Supplementary Note: Sequential Substitutions in an 81-Residue Minibinder Against a FeoA-Like Domain Protein

The target is the ferrous iron transporter FeoA-like domain-containing protein from Anaerostipes.

Target sequence: MDEMEPGEKGEIIKIDAKEDFCDRMAAVGLEEKVSVVCVGKSPWGNPSAYGVCGAVIAFRNEDVHNIKVIV

Starting binder sequence: PSPLELRMMMLGFEAYDILERQLAAEGRSIPDKNYIFVFRPRRDKNGRPVLVIQVDIGGDKSLAERVKRELEALAAEIMNQ

Backbone model:
């Protein structure tokens, strides 16, 4: 997920993270089969912002590195 | 992206700066934790646009509330433009 470029749209196919973080992400609507769009990246490339179901969520690249998306 | 999405993006980046500053004021560095900052556009009872902000820093409710409060103040300035 952190490899997405600004404007790219993808679908989450796997979240390979610790169970507590998976539960916290699911609570805010980030789970398998959900569509995401990369809204943009900080000038330094970290953090990045993602559009999910009309919300924007900011993540550090290391927090979403193991989230796999199909673009 | 829409102007609203760009504003929410900028708030998301500011969230990490605010967190770092709040921790520094306590003599702390950023812990090795996962952080989630969510910005949801909603309407209040009068139909005016507002942002609902969620701050999840994996614990430390006092810190989360301070970060959220600063974000809400910044969001109010941005949404009034």
């Amino acid at each position: 997920m952190d490899e997405m470029e600004p404007g790219e749209k993808g679908e989450i196919i796997k979240i390979d993270a610790k169970e507590d973080f998976c539960d916290r992400m699911a609570a805010v609507g980030l789970e398998e089969k959900v569509s995401v769009v990369c809204v943009g990246k900080s000038p330094w490339g970290n953090p990045s912002a993602y559009g999910v179901c009309g919300a924007v969520i900011a993540f550090r690249n290391e927090d979403v590195h193991n989230i796999k998306v199909i673009v | 992206p829409s102007p609203l999405e760009l504003r929410m993006m900028m708030l998301g980046f500011e969230a990490y700066d605010i967190l770092e500053r709040q921790l520094a004021a306590e003599g702390r560095s950023i812990p090795d934790k996962n952080y989630i900052f969510v910005f949801r556009p909603r309407r209040d009872k009068n139909g005016r646009p507002v942002l609902v902000i969620q701050v999840d820093i994996g614990g430390d409710k006092s810190l989360a509330e301070r970060v959220k409060r600063e974000l809400e103040a910044l969001a109010a300035e941005i949404m009034n433009q």

All structures and outcomes below are computed; each outcome is a predicted change in binding, and none has been measured.

1. The first variant, L6Q/D32G, is compared with the starting design. What it is predicted to do to binding is strengthen it, so it becomes the reference. L6 lies in binder helix 1 and has no steady target contact before or after the change. D32 lies in the loop that follows and also starts without one; as glycine, its backbone hydrogen-bonds to target R60. Nearby, the backbone of binder K33 gives up its own bond to R60, while that of D56 gains one to target R24. The contacts do not show how the benefit divides between the two substitutions.

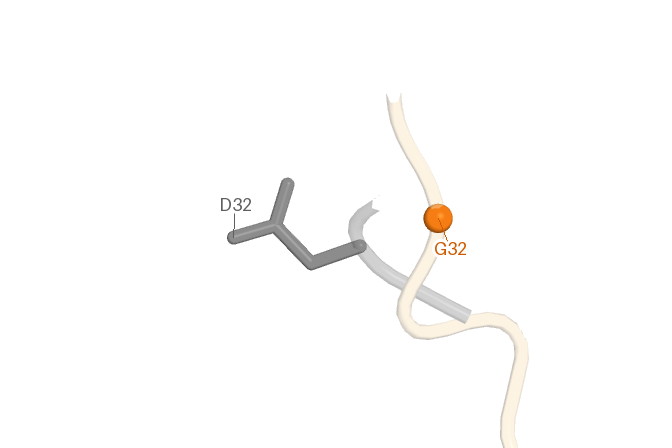
Close-up of D32G, with the old side chain in gray, the new residue in orange and no target residue close enough to be drawn. Only one of the repeated predictions is pictured each time, with dashes for its possible hydrogen bonds; a bond that most other predictions lack is treated as absent in the text.

2. The next variant is M8Y/N34R. Checked in silico, it looks like a large binder downgrade, and the reference stays as it was. M8, in helix 1, rests against target V56, and the tyrosine does the same. N34, in the loop, sits against target F21 while its backbone bonds to target R24 and D63. Arginine keeps the F21 contact and the bond to R24, and adds a salt bridge with D63. An attractive new charge pair therefore coincides with a much poorer prediction. The listed contacts do not explain the loss, and the two substitutions are not separated.

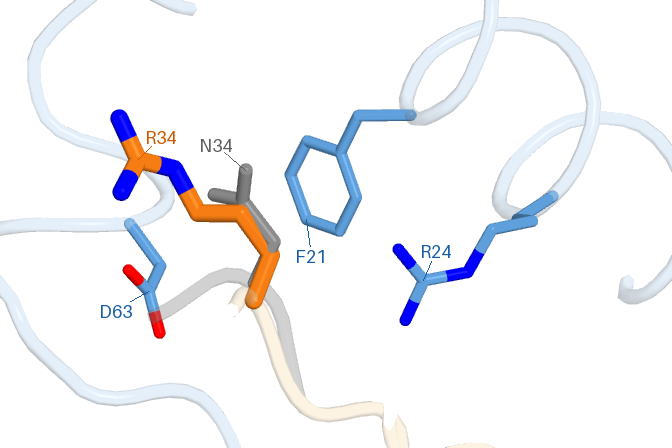
Close-up of N34R with target residues F21, R24 and D63.

3. Variant three is G32D/Y35P, which restores the original aspartate at position 32. Against the target, it is predicted to make for an essentially unchanged binder, and it is not carried forward. D32 loses the backbone bond to target R60 that glycine has. Y35, a loop residue, touches R60 and its neighbors only lightly, and proline does much the same. Binder N34 meanwhile exchanges a backbone bond to target D63 for a side-chain one. The near-tie suggests that the glycine's bond is worth little by itself, although an opposing effect of Y35P cannot be excluded.

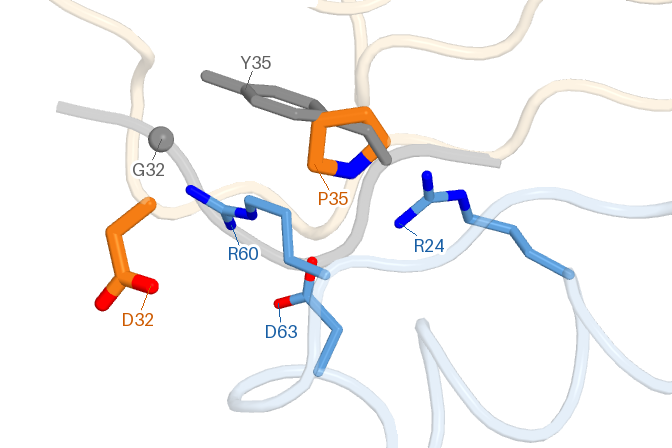
Close-up of Y35P and G32D with target residues R24, R60 and D63.

4. Variant four is a single substitution, P31E. What it is predicted to do to binding is strengthen it, and the reference now includes it. P31 sits in the loop after helix 1 with no steady target contact. Glutamate forms a salt bridge with target R60, though it also lies close to the like-charged E62. The backbones of I30 and K33 gain bonds to R60, while G32 loses its own. Because this substitution stands alone, the gain belongs to it; the likely reason is the attraction between glutamate's negative charge and the positive R60.

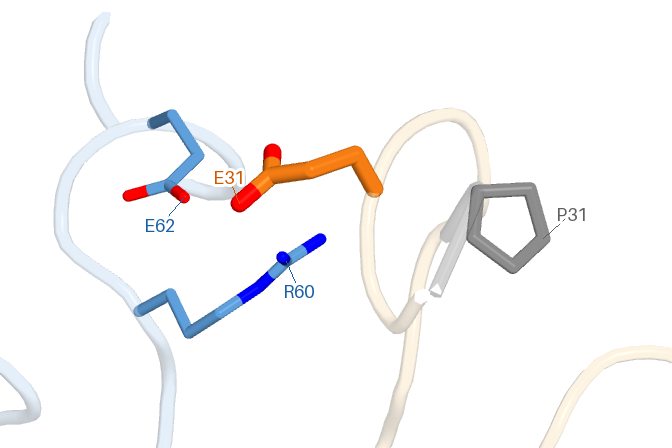
Close-up of P31E with target residues R60 and E62.

5. Variant five is M9L/N34Y. Checked in silico, it looks like a binder downgrade, and the reference is retained. M9, in helix 1, lies against target V39, G40 and A49; the leucine no longer reaches A49. At position 34, tyrosine covers target F21, R24 and D63, but the asparagine's side-chain bond to D63 and backbone bond to R24 are both gone. One plausible reading is that the added aromatic surface does not repay the lost polar contacts, but M9L may share the blame.

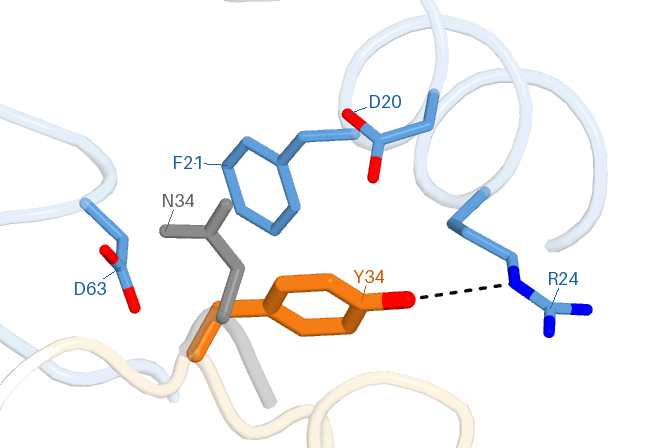
Close-up of N34Y with target residues D20, F21, R24 and D63.

6. Variant six, N34E/V38P, changes two loop positions. Against the target, it is predicted to make for a better binder, and it becomes the reference. E34 forms a salt bridge with target K18 while keeping the contact with F21 and the backbone bond to R24. It pays a price, since it also sits against the like-charged D63. V38 rests on target V28 and I57, and P38 does too. The new K18 salt bridge is a likely contributor, but the pair was tried together, so neither substitution can be given the credit.

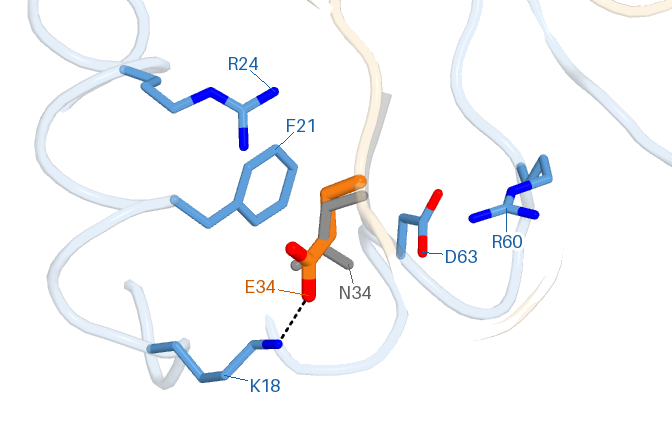
Close-up of N34E with target residues K18, F21, R24, R60 and D63.

7. The seventh variant is I36E/F39Y. What it is predicted to do to binding is weaken it severely, and the reference does not change. I36 is a loop residue buried against target F21, R24, M25, V28, I57 and F59. F39, on strand 1, pairs backbone to backbone with target V56. The model of this variant is too uncertain to assign contacts to either new residue. A likely reason is that glutamate puts a charge into a largely greasy pocket, though the part played by F39Y remains unknown.

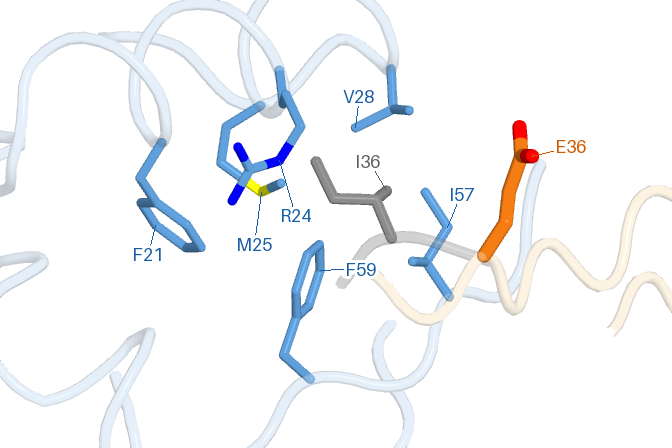
Close-up of I36E with target residues F21, R24, M25, V28, I57 and F59.

8. Variant eight is F13Y/G58V. Checked in silico, it looks like a large binder downgrade and is set aside. F13, in helix 1, lies against target K41, S42, P47, S48, A49 and A58. Tyrosine keeps all of these except A58, and its side chain bonds to the backbones of G40 and S42. G58, in a loop, touches target R24 lightly; valine presses more firmly against it. Elsewhere, the backbone bonds from I30 to target R60 and from E34 to target R24 disappear. Those losses may matter more than the local gains, but the contacts do not say which substitution causes them.

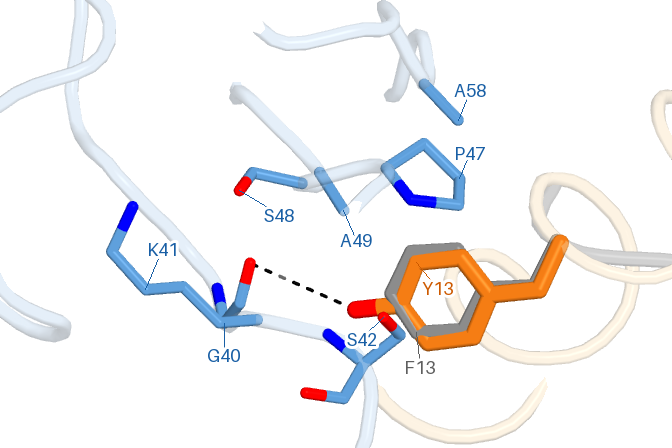
Close-up of F13Y with target residues G40, K41, S42, P47, S48, A49 and A58.

9. Variant nine is K33L alone. Against the target, it is predicted to make for a much worse binder, so the reference stands. K33 is a loop residue whose backbone bonds to target R60, and leucine preserves that bond. The recorded losses lie elsewhere: binder Y16 lets go of target A58, and the backbone bond from D56 to target R24 is gone. The drop belongs to this substitution, since nothing else changes, but the contacts at position 33 itself give no reason for it.

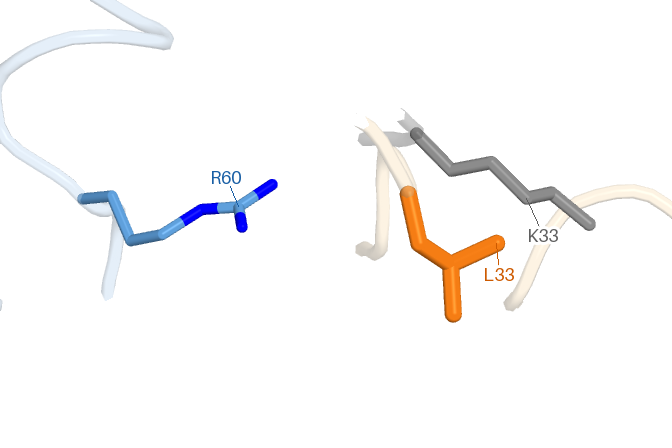
Close-up of K33L with target residue R60.

10. Variant ten is P1H/P38E. What it is predicted to do to binding is weaken it, and it is not adopted. P1, at the start of the chain, rests against target V39; histidine does so too and adds a side-chain bond to the V39 backbone. P38 sits on target V28 and I57, and glutamate covers these and A55. Local contact is therefore no smaller at either site. A possible reason is the cost of placing a charged side chain against nonpolar V28, A55 and I57, but P1H is not tested separately here.

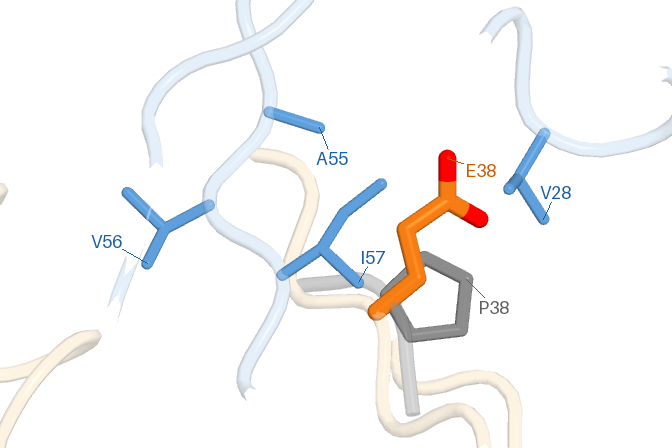
Close-up of P38E with target residues V28, A55, V56 and I57.

11. Variant eleven is M8Y/D56W. Checked in silico, it looks like a large binder downgrade, and the reference is kept. The tyrosine at position 8 again rests on target V56, as methionine does. D56, a loop residue, holds target R24 through a salt bridge and a backbone bond. Tryptophan lies against R24 and F21 but has neither of those bonds. A likely reason for at least part of the drop is that an uncharged ring cannot replace the negative charge facing R24; M8Y may add to it.

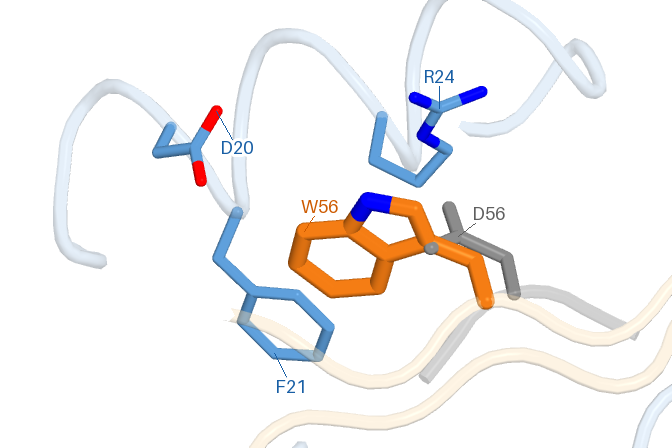
Close-up of D56W with target residues D20, F21 and R24.

12. Variant twelve is Y35W alone. Against the target, it is predicted to make for a far worse binder, and the reference holds. Y35 sits in the loop against target R60, whereas the larger tryptophan only grazes R24, F59 and R60. The weaker contact with R60 may contribute, but it is a small change for so large a drop. Proline at this position also touches the target only lightly, yet came out about level when paired with G32D, so the contacts do not fully explain this result.

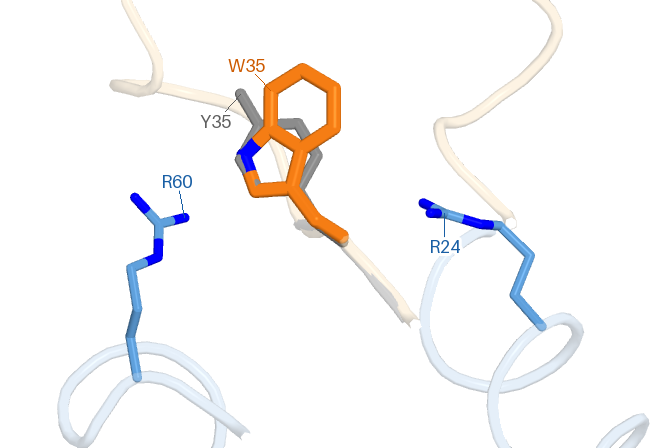
Close-up of Y35W with target residues R24 and R60.

13. Variant thirteen is E31Q/D56V. What it is predicted to do to binding is weaken it greatly, and the reference stays in place. In the current reference model, E31 is near the like-charged target E62 and no longer shows its salt bridge with R60; glutamine only brushes R60. Valine at position 56 still touches target R24 but loses both the salt bridge and the backbone bond. As with tryptophan there, the missing negative charge opposite R24 is a likely part of the cause, although E31Q changes at the same time.

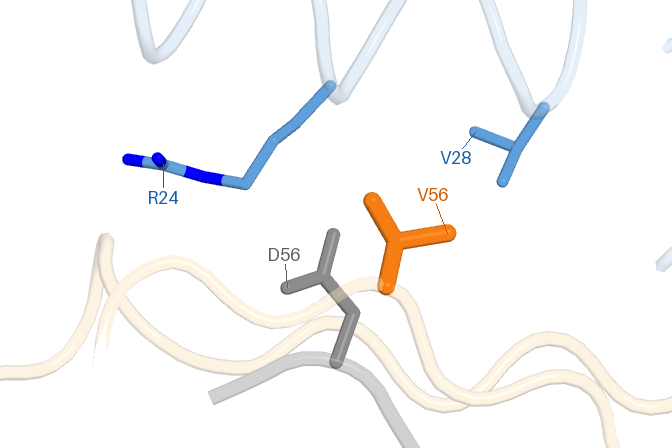
Close-up of D56V with target residues R24 and V28.

14. Variant fourteen is K33R/F37Y. Checked in silico, it looks like a large binder downgrade and is not carried forward. Arginine keeps both the positive charge of K33 and its backbone bond to target R60. F37, in the loop leading to strand 1, touches target V56 and I57 lightly, and tyrosine does likewise. Nothing in the contacts accounts for the size of the drop, and either substitution could be responsible.

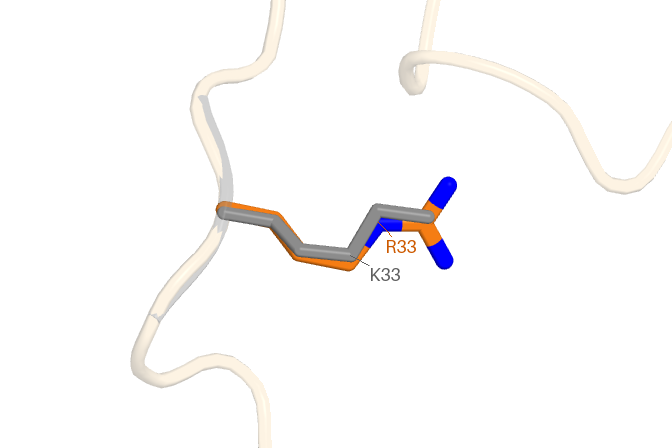
Close-up of K33R, with no target residue close enough to be drawn.

15. Variant fifteen is P1A alone. Against the target, it is predicted to make for an essentially unchanged binder, so the reference remains. P1 rests on target V39 at the edge of the interface, and the smaller alanine only skims it. The probable reason for the near-tie is that this single contact at the chain's end contributes little.

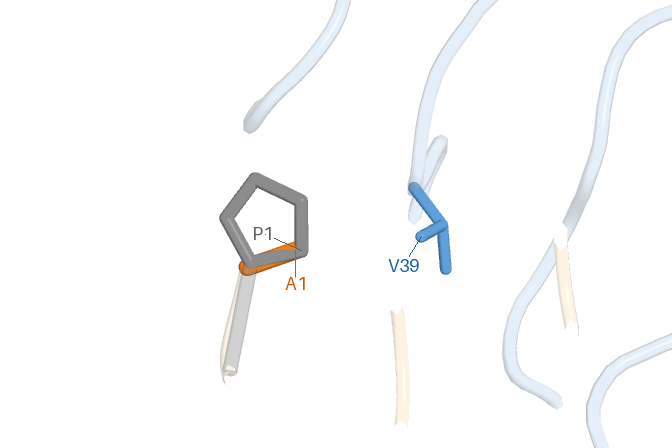
Close-up of P1A with target residue V39.

16. Variant sixteen is M8V/K33Q. What it is predicted to do to binding is weaken it, and the reference is unchanged. Valine, shorter than methionine, still meets target V56. Glutamine leaves the backbone bond from position 33 to target R60 intact. The one recorded loss is at a neighbor, where binder I36 gives up its contact with target V28. That may account for some of the decline, but it cannot be traced to either substitution.

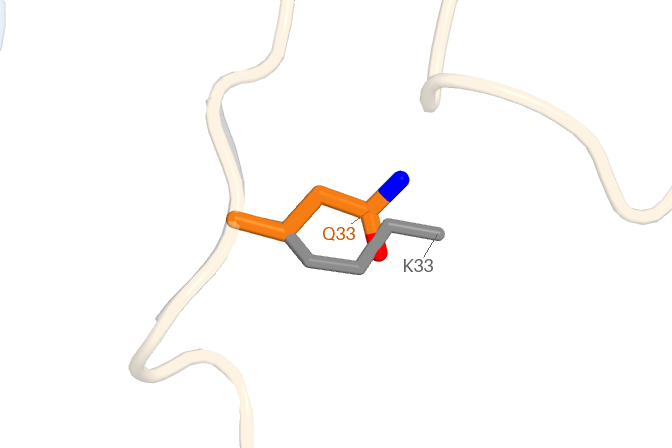
Close-up of K33Q, with no target residue close enough to be drawn.

17. Variant seventeen, M9Y/G12Q, alters two helix 1 positions. Checked in silico, it looks like a large binder downgrade, and the reference persists. Tyrosine at position 9 keeps target V39 and G40 but loses A49. G12 only grazes target A58, whereas glutamine lies against V56, I57 and A58 and its side chain bonds to the backbones of V56 and A58. Even so, P1 loses V39, and F13 loses S48 and A58. A likely reason is that the bulkier side chains disturb the helix's fit, outweighing the new bonds.

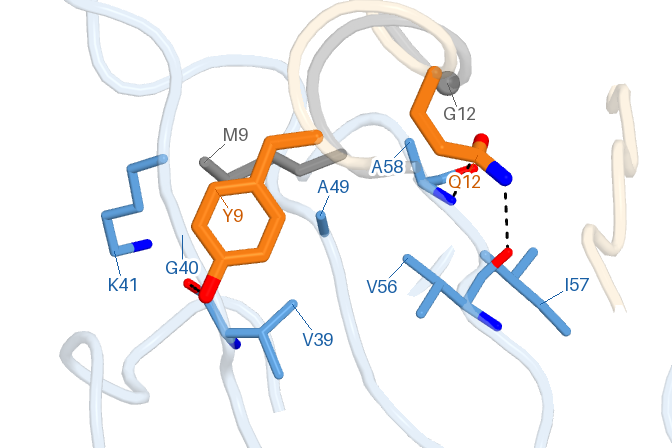
Close-up of M9Y and G12Q with target residues V39, G40, K41, A49, V56, I57 and A58.

18. Variant eighteen is G12R alone. Against the target, it is predicted to make for a far worse binder, and the reference is kept. Where glycine lightly touches target A58, arginine lies against V56. Binder M8 loses V56, M9 loses G40 and P1 loses V39, while M10 picks up target P43 and W44. The likely reason is size: a long side chain where glycine has none appears to push the helix out of its earlier fit.

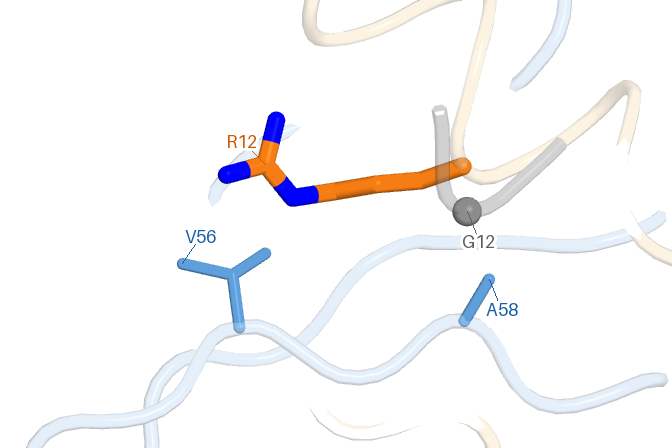
Close-up of G12R with target residues V56 and A58.

19. Variant nineteen is E34S/P41E. What it is predicted to do to binding is weaken it, so the reference is not replaced. Serine keeps the contact with target F21 and the backbone bond to R24, and its side chain bonds to D63, but the salt bridge with K18 is gone. P41, on strand 1, touches target G54 lightly, and glutamate has no steady contact. Loss of the K18 salt bridge is a plausible cause, with P41E as a possible partner.

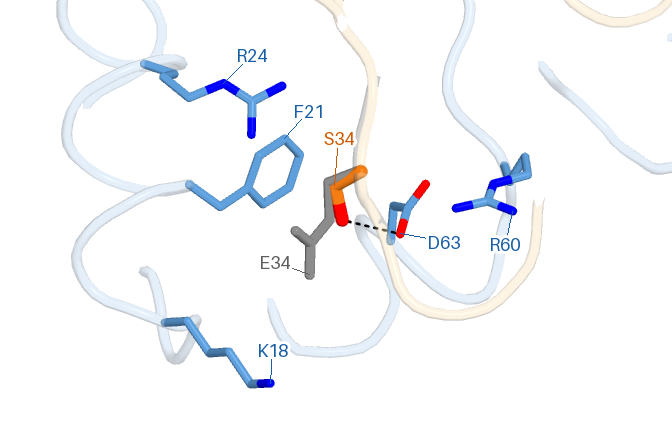
Close-up of E34S with target residues K18, F21, R24, R60 and D63.

The best design overall is therefore the variant six sequence, which carries L6Q, D32G, P31E, N34E and V38P and is predicted to bind far better than the starting design.

Final binder sequence: PSPLEQRMMMLGFEAYDILERQLAAEGRSIEGKEYIFPFRPRRDKNGRPVLVIQVDIGGDKSLAERVKRELEALAAEIMNQ

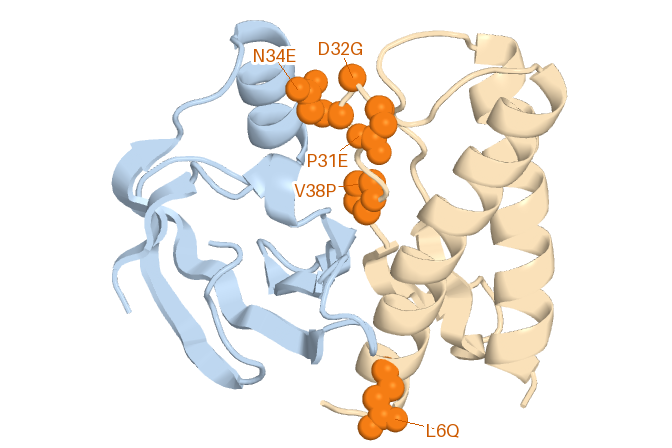
The whole final complex, with the target in pale blue, the binder in pale orange and the side chains that differ from the start as orange spheres.

What this target wants from a binder, as far as the predictions go, is a greasy core with well-placed negative charge around it. In binder helix 1, M8, M9 and F13 cover target V39, A49, V56 and their neighbors. The predictions favor keeping all three, although every replacement there was tested in company. G12 should stay small: arginine alone is predicted to be very costly, and glutamine fares no better alongside M9Y.

In the loop, I36 fills a largely nonpolar pocket, and the predictions disfavor glutamate there, with F39Y as a confounder. Position 38 also faces nonpolar residues; proline appears in the best design, while glutamate appears in a weaker pair.

Acidic side chains suit the basic residues of the target. D56 opposite R24 looks important, since both uncharged replacements come with large predicted losses. Glutamate at 31, near R60, is the clearest single gain. Glutamate at 34, within reach of K18, is favored over the asparagine, arginine, tyrosine and serine versions, always with a second substitution present.

K33 is best left alone, as leucine by itself is predicted to be very harmful and the arginine and glutamine pairs also lose, for reasons the contacts do not reveal. Tryptophan at 35 is to be avoided. Position 1 tolerates alanine, and the choice between aspartate and glycine at 32 remains open.